Nanobody changes at the strand surface of a BrnT family toxin

The surface this nanobody covers on its target, a bacterial BrnT family toxin, is a set of beta strands with their neighboring loops and the N-terminus. It mixes hydrophobic side chains, charged groups and exposed backbone. Every structure here is computed, and every verdict on binding is drawn from those structures rather than from measurement.

Target sequence: MAASFDWNPDKNRQLAEERGVTFERVVSSIERGGIVDVLEHPDQERCPGQMIYVVDIGQYLHLVPFVTTPDGTRFLKTIIPSRKAMRDYRRRP

Starting nanobody: EVQLVESGGGLVQPGGSLRLSCTTSTSIVRIYLMGWYRQAPGKQRELVASITGGGSTNYADSMKGRFTISRDNARNTVFLEMNNLTTEDTAVYYCNALLRVRGRNPADYWGQGTQVTVSS

Folding the sequences together gives this model.
């Protein structure tokens, strides 16, 4: 019983065009163990139940906010490259 | 190997109550999200309730007011308290956790399920 993922296909197309990244790449990374951390969305009042995967995509860390739908699917909202995550999890010696 | 173990299921009459438990027996570094799901025969799996590592809860609309999810951090245990049960609550109940174990990256884990049967 593995986690299922879904997303808005128009958002996926926009991300591919504008950022060269897709939700399929996120899922591929997650399936290979690429989650580095999981965060709660800082505003739980406005975004109740929203969580954030910190995911390694192409050796760069991205934030992937998600919610869990009623059927247990992780619905991915967007993909944001994060310099702060790179500092926090990929520190230079 | 990570194992989630559900318990507390069983046979109960309509209007009754049950308390489900989900316990992990491995070295957990952190729990990010735990949830209860259920699946009745011939139906799709559905979320019942979830709780984040910070304590934020989420309930399916049909369970609000009857079911309560809670955590006991000292025992690495998540509970589902189910009240006012009806035959429509009959299902296998599964525990899910998004968590990190020592030496591995975060991942989702599922229990084997516990049967809840509501019948007169």
């Amino acid at each position: 019983m593995a986690a299922s993922f879904d997303w808005n296909p128009d958002k996926n197309r926009q991300l591919a065009e504008e950022r060269g990244v897709t939700f399929e790449r996120v899922v591929s990374s997650i399936e290979r163990g690429g989650i580095v951390d999981v965060l709660e969305h800082p505003d739980q009042e406005r975004c109740p139940g929203q969580m954030i995967y910190v995911v390694d995509i192409g050796q760069y860390l991205h934030l992937v906010p998600f919610v869990t739908t009623p059927d247990g699917t992780r619905f991915l909202k967007t993909i944001i490259p994060s310099r702060k995550a790179m500092r926090d999890y990929r520190r230079r010696p | 190997e990570v194992q989630l173990v559900e318990s507390g299921g069983g046979l109960v009459q309509p209007g009754g109550s049950l308390r489900l438990s989900c316990t992990t027996s491995t070295s957990i570094v952190r729990i990010y999200l735990m949830g209860w799901y259920r699946q009745a025969p011939g139906k799709q799996r559905e979320l019942v309730a979830s709780i984040t590592g910070g304590g934020s809860t989420n309930y399916a609309d049909s369970m609000k007011g009857r079911f309560t999810i809670s955590r006991d951090n000292a025992r690495n245990t998540v509970f589902l308290e189910m009240n006012n049960l009806t035959t429509e609550d009959t299902a296998v109940y599964y525990c899910n956790a998004l968590l990190r174990v020592r030496g591995r990256n975060p991942a989702d884990y599922w229990g084997q399920g516990t049967q809840v049967t509501v019948s007169s």

Residues are numbered sequentially along each chain, without an antibody numbering scheme. Each trial changes the template, meaning the best design so far, and is compared with it.

Trial 1. Gly53Phe puts an aromatic ring in CDR2, where the glycine only grazes target Glu40. The change is predicted to strengthen binding and enters the template. The phenylalanine also just grazes Glu40, while binder Ser56 gains a hydrogen bond to target Gln44 and binder Asp108 loses contact with target Ala3. The benefit may be indirect, through the shape of the loop.

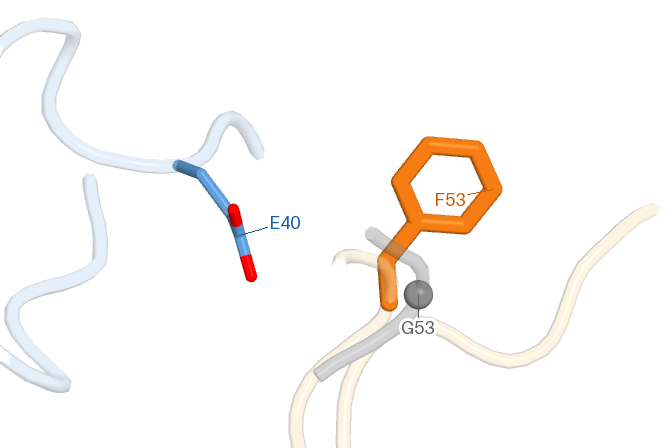
Gly53Phe beside target Glu40, with the old side chain in gray, the new one in orange and target residues in blue. Here and below, any dashes link polar atoms that lie close in one sampled model; the text goes by what most predictions agree on, which may be fewer bonds.

Trial 2. Phe53Gly, Asn96Arg and Asn105Ser come together. Phe53 lies at the edge of target Glu40; in CDR3, Asn96 hydrogen-bonds to target Arg74, and Asn105 rests against target Ile35 and bonds to the backbone of Gly33 and Ile35. The variant underperforms badly in silico. The model cannot place it reliably on the target, and no single change can be blamed.

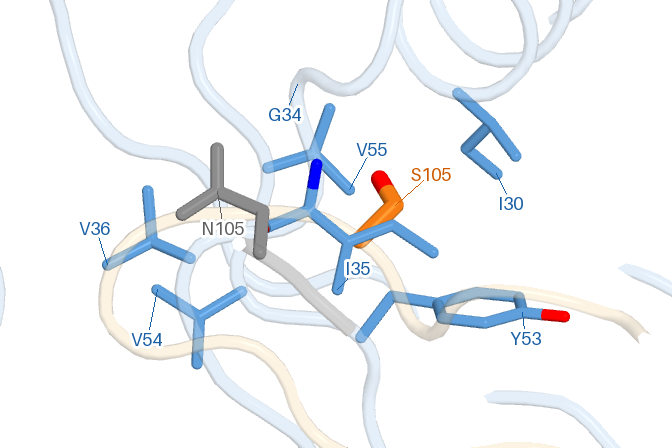
Asn105Ser with target Ile35, Val36 and Tyr53, the variant overlaid on the template's pose.

Trial 3. Tyr32Arg replaces a CDR1 tyrosine that hydrogen-bonds to target Asp37 and leans on Val38. By the model, this variant is much less likely to bind. The arginine keeps the Val38 contact and forms a salt bridge with Asp37, as does binder Arg100. However, binder Arg100 and Asn105 lose their hydrogen bonds to the backbone of target Val36 and Gly33, respectively. The new charge pairs apparently do not make up for the ring and those bonds.

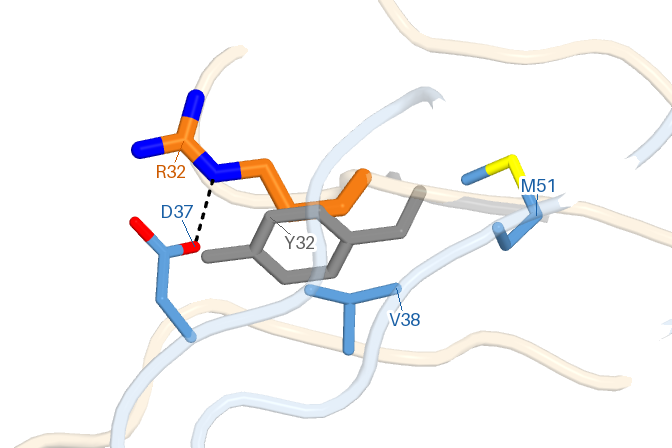
Tyr32Arg with target Asp37, Val38 and Met51.

Trial 4. Asn96Arg is tried alone, replacing the asparagine that hydrogen-bonds to target Arg74. It is predicted to be severely damaging, and no dependable complex emerges. A long, positive side chain next to Arg74 may be hard to accommodate in this particular template.

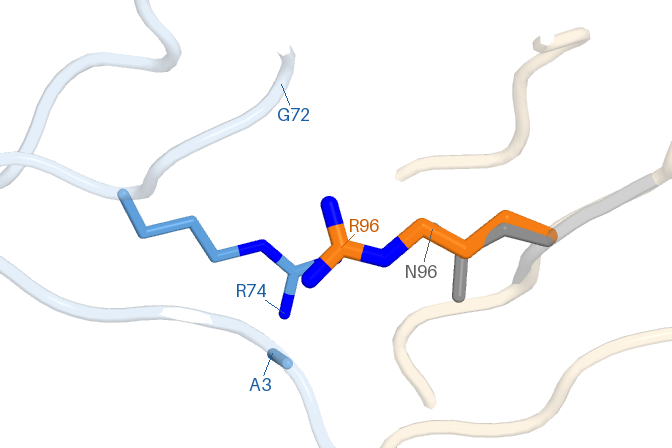
Asn96Arg near target Ala3, Gly72 and Arg74, the variant superimposed on the template's pose.

Trial 5. Asp108Tyr swaps out the CDR3 aspartate that forms a salt bridge with target Arg74. Predicted binding weakens sharply. The nanobody docks differently, with the tyrosine lying against target Thr68, Thr69 and Pro70 and bonding to the Thr68 backbone. This suggests that the salt bridge helps fix the original orientation.

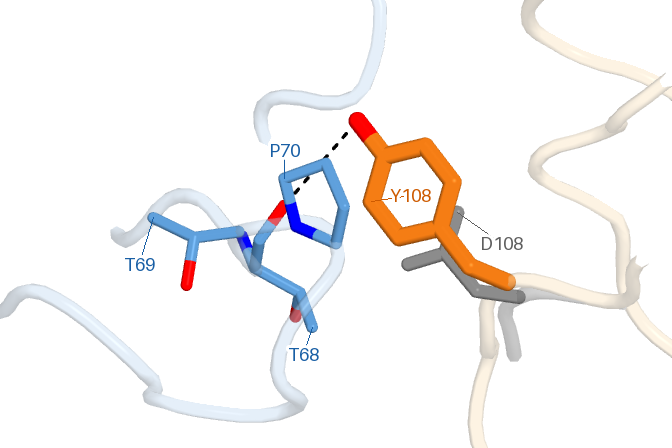
Asp108Tyr with target Thr68, Thr69 and Pro70, the old binder overlaid on the new pose.

Trial 6. Gly54Asp, Gly55Leu and Pro106Ile alter two loops. The backbone of Gly54 hydrogen-bonds to target Glu40, Gly55 skims that same residue, and Pro106 sits against target Ile35, Val36 and Val38. The combination is predicted to weaken binding greatly and yields no trustworthy pose. An aspartate near Glu40 could be repelled, and the loops could need their glycines or proline, but these effects cannot be separated.

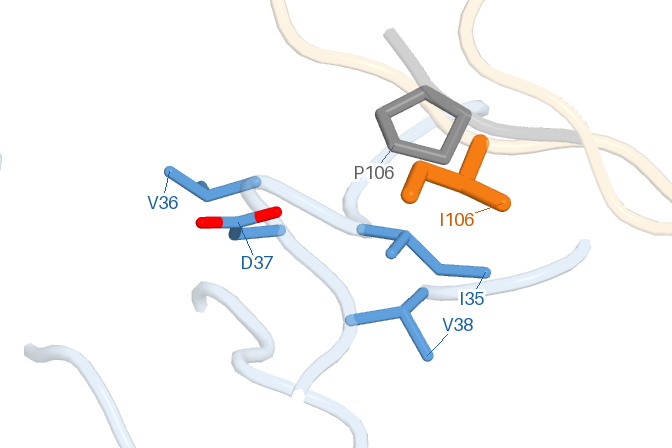
Pro106Ile beside target Ile35 through Val38, the variant placed on the template's pose.

Trial 7. Met34Glu changes a CDR1 residue that has no consistent contact with the target. The variant outperforms the template in silico, so Glu34 is carried forward. The glutamate makes no lasting contact either, and the only addition is binder Tyr94 meeting target Met1. The contacts do not really explain the gain.

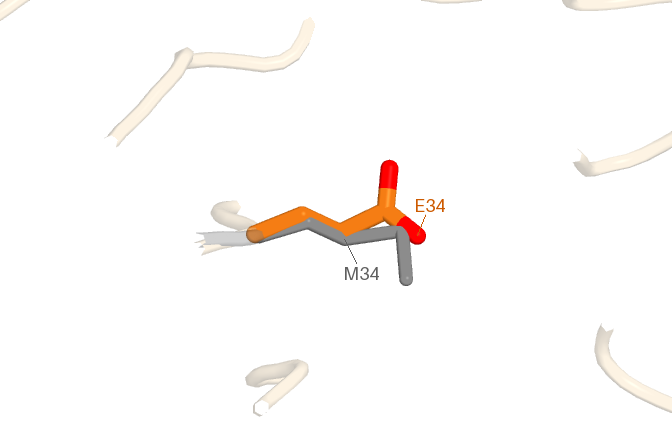
Met34Glu, with no target residue near enough to be drawn.

Trial 8. Asn96Arg is now made in the Glu34 template, where the asparagine only brushes target Arg74. It is predicted to weaken binding. The pose shifts, and the arginine lies against target Thr68 and hydrogen-bonds to it. Binder Tyr37 picks up target Pro70, but the framework residues Arg45 and Leu47 lose their side-chain contacts with target Met1 and Pro70. Fitting the arginine here seems to disturb the framework's seating.

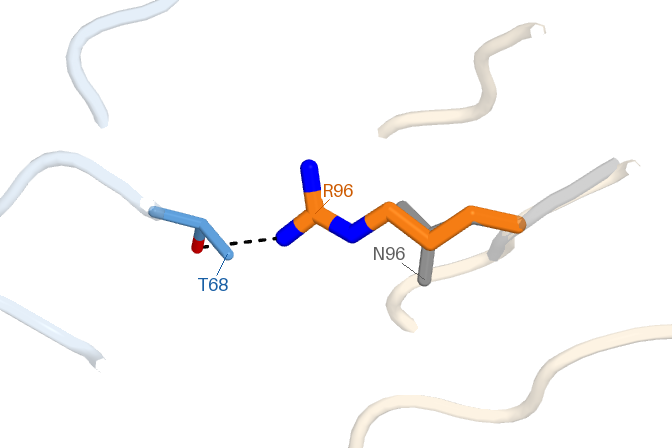
Asn96Arg with target Thr68, the old binder superimposed on the new pose.

Trial 9. Leu33Ile, Leu98Ile and Pro106Ile introduce isoleucines into CDR1 and CDR3. Leu33 lightly touches target Phe66, Thr68 and Arg74, Leu98 rests on Val38, and Pro106 covers Ile35, Val36 and Asp37. The model makes this variant less likely to bind. Ile33 meets target Met51, Ile98 leaves Val38 for Phe66 and Arg74, and Ile106 keeps the proline's partners. Binder Tyr32 and Ser56 lose their hydrogen bonds to target Asp37 and Gln44. A poorer fit around Asp37 and Val38 is plausible, though no change is isolated.

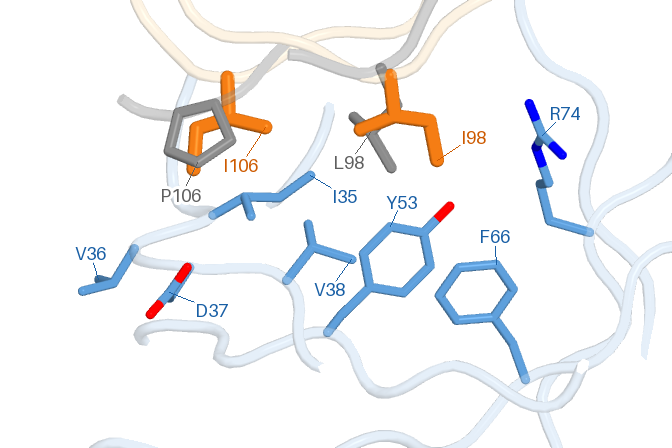
Pro106Ile and Leu98Ile with target Ile35 through Val38, Phe66 and Arg74.

Trial 10. Ser56Ala removes a CDR2 hydroxyl from a residue that hydrogen-bonds to target Gln44 and the Gly49 backbone. The change is predicted to be tolerated, with about the same result, and the template stays as it is. The alanine keeps only a faint contact with Gly49. Those bonds probably add little, as is common when water can take their place.

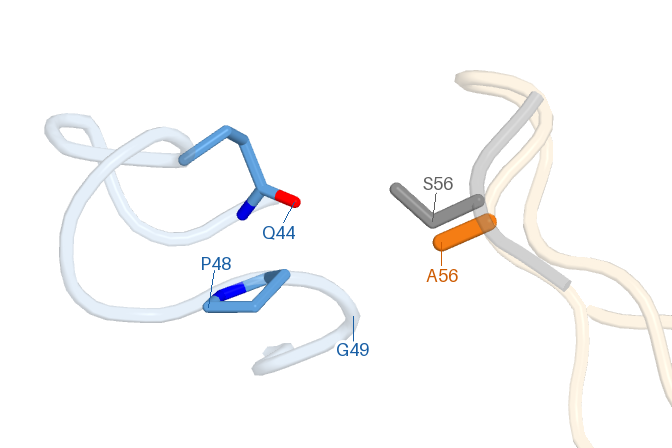
Ser56Ala with target Gln44, Pro48 and Gly49.

Trial 11. Phe53Gly by itself takes away the ring that grazes target Glu40. The variant underperforms in silico. Glycine makes the same marginal contact; elsewhere, binder Leu33 gains target Met51 and binder Thr52 loses target Gly49. The result agrees with trial 1, and since direct contacts hardly differ, phenylalanine may help by restraining a glycine-rich loop.

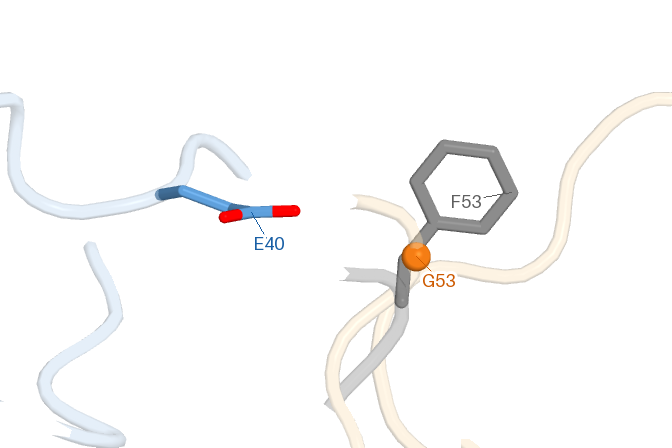
Phe53Gly next to target Glu40.

Trial 12. Tyr32Leu, Phe53Ser and Pro106Ala shrink a side chain in each CDR. Tyr32 engages target Asp37 and Val38, Phe53 skims Glu40, and Pro106 lies over Ile35, Val36 and Asp37. Together they are predicted to be highly damaging, and the model finds no convincing arrangement. Leucine cannot hydrogen-bond to Asp37 and alanine offers less surface than proline, but each change's share is unknown.

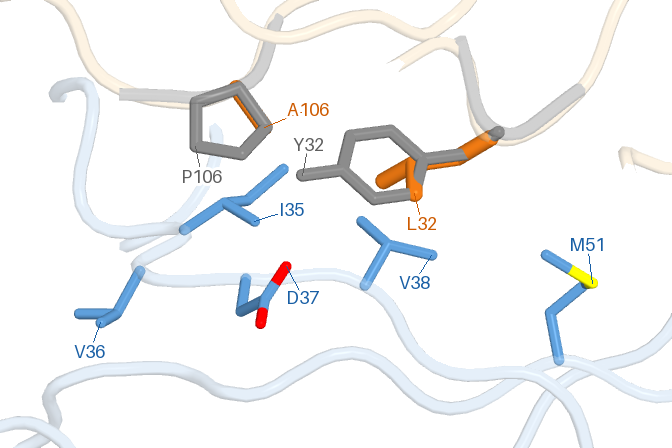
Tyr32Leu and Pro106Ala near target Ile35 through Val38 and Met51, the variant overlaid on the template's pose.

Trial 13. Ser56Ala, Asn96Arg and Asn105Ser are combined. Ser56 hydrogen-bonds to target Gln44 and Gly49, Asn96 brushes Arg74, and Asn105 contacts Ile35 and bonds to the backbone of Gly33 and Ile35. The set is predicted to be advantageous, and all three changes join the template. Ala56 rests against target Gln44 and Ser105 against Gly33, while Arg96 hydrogen-bonds to the Gly72 backbone despite the like charge of nearby Arg74. On the same template, Ala56 alone is neutral and Arg96 alone unfavorable, and Ser105 has no solo test. The smaller side chains may let the arginine settle differently, but the credit belongs to the combination.

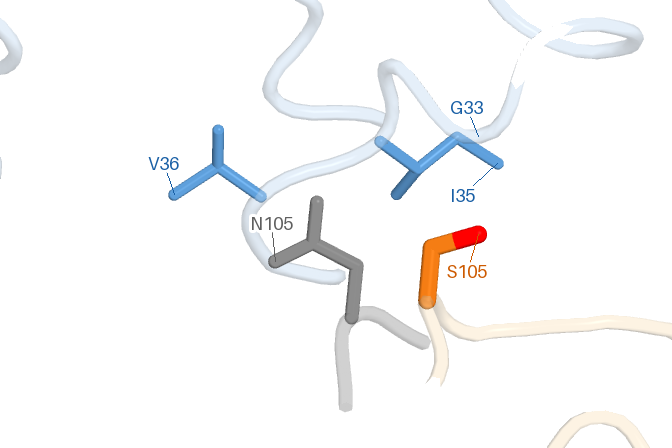
Asn105Ser with target Gly33, Ile35 and Val36.

Trial 14. Gly54Ala, Arg100Thr and Asp108Met each replace a residue with a polar link to the target: Gly54 to Glu40, Arg100 to the Val36 backbone, and Asp108 to Arg74. The variant is far less likely to bind, by the model, and has no credible pose. Losing the Arg74 salt bridge would fit with trial 5, although the other changes may matter as much.

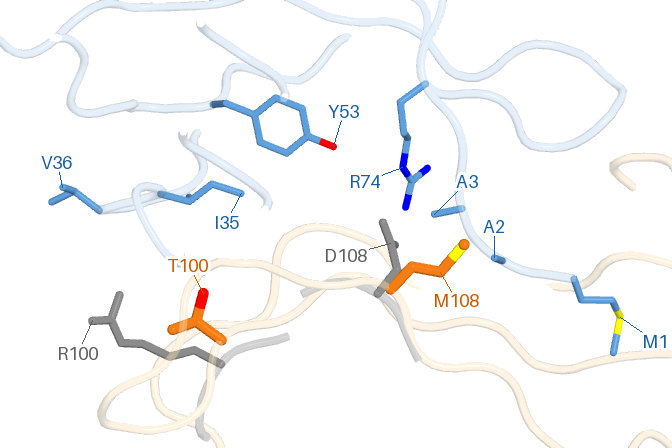
Asp108Met and Arg100Thr near target Ala3, Ile35, Val36 and Arg74, the variant set on the template's pose.

Trial 15. Thr52Asp changes a CDR2 threonine that hydrogen-bonds to target Glu40 and nestles against both Glu40 and Met51. This is predicted to weaken binding drastically, leaving no reliable docked structure. The likely reason is that a hydroxyl can donate a hydrogen bond to the glutamate, whereas a second carboxylate would repel it.

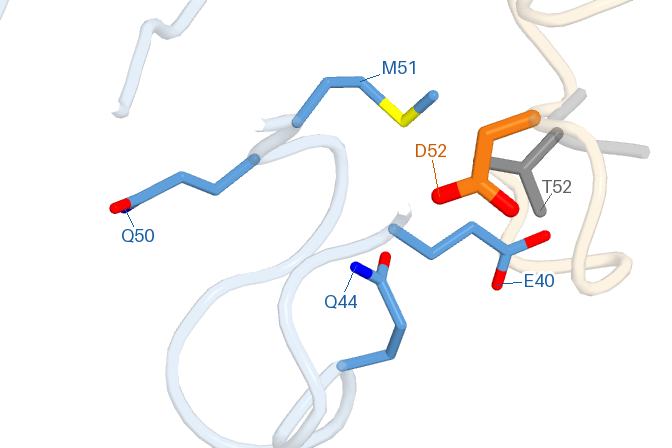
Thr52Asp near target Glu40, Gln44 and Met51, the variant superimposed on the template's pose.

Trial 16. Arg96Met removes the positive charge close to target Arg74, along with the group that bonds to the Gly72 backbone. The variant underperforms the template in silico. Methionine makes only glancing contact with Arg74, and binder Asn58 gains a hydrogen bond to the target Thr68 backbone. In this setting, the Gly72 bond seems to be worth more than relief from repulsion.

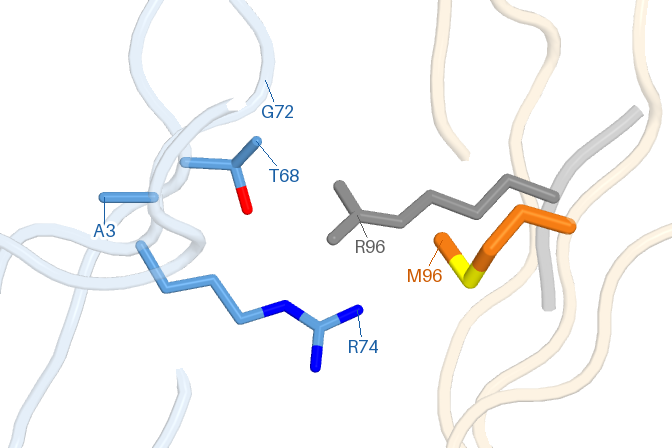
Arg96Met with target Thr68, Gly72 and Arg74.

Trial 17. Tyr32Pro replaces the tyrosine that hydrogen-bonds to target Asp37 and leans on Val38. The model predicts it to be damaging. Proline keeps the Val38 contact but cannot make the hydrogen bond, and binder Arg30 steps in with a salt bridge to Asp37 and a bond to the Val38 backbone. As in trial 3, an arginine pairing with Asp37 appears not to compensate for the tyrosine.

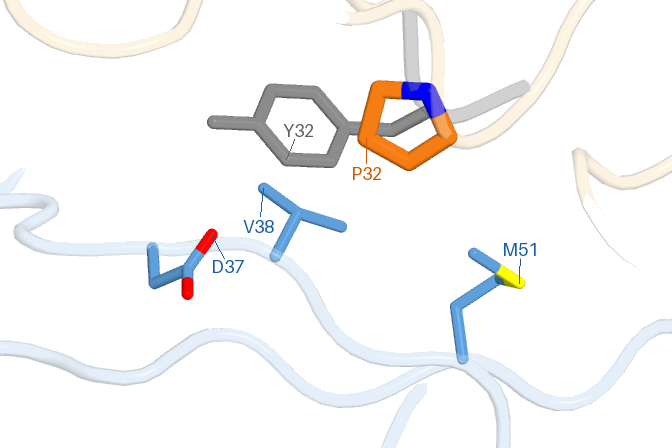
Tyr32Pro with target Asp37, Val38 and Met51.

The best design is the one from trial 13, carrying Gly53Phe, Met34Glu, Ser56Ala, Asn96Arg and Asn105Ser. It far outperforms the starting nanobody in silico, and its interface is predicted with confidence.

Final nanobody: EVQLVESGGGLVQPGGSLRLSCTTSTSIVRIYLEGWYRQAPGKQRELVASITFGGATNYADSMKGRFTISRDNARNTVFLEMNNLTTEDTAVYYCRALLRVRGRSPADYWGQGTQVTVSS

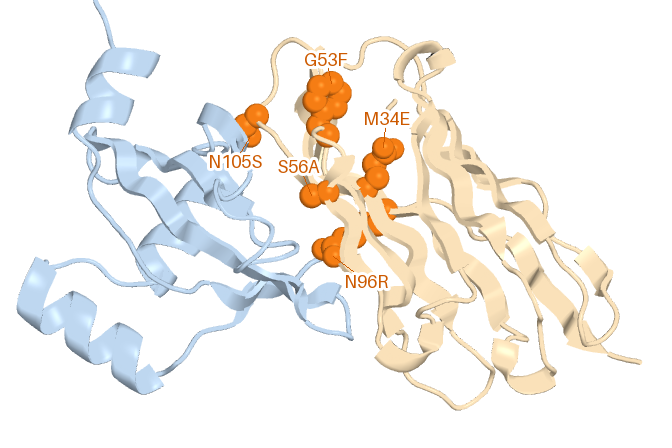
The final complex, with the target in pale blue, the binder in pale orange and side chains that differ from the start as orange spheres.

Along the target's Ile35 to Glu40 stretch, the predictions favor a binder with tyrosine at 32, to bond with Asp37 and cover Val38, and a small hydrogen-bond donor such as threonine at 52, facing Glu40. Across from target Arg74, they favor an acidic residue at 108. Binder Gly54, Leu98, Arg100 and Pro106 add backbone bonds and hydrophobic cover along the same stretch, though they are changed only in groups. The framework residues Tyr37, Arg45, Leu47 and Trp110 hold target Met1, Pro70 and Gly72 in the model and remain untested.

The predictions also favor Phe53 and Glu34, for reasons the contacts leave unclear, and accept alanine at 56. Arginine at 96 is favored only alongside Ala56 and Ser105, where it reaches the target's Gly72 backbone. They argue against an acid at 52, against trading Tyr32 for a salt bridge, and against giving up the charge pair with Arg74.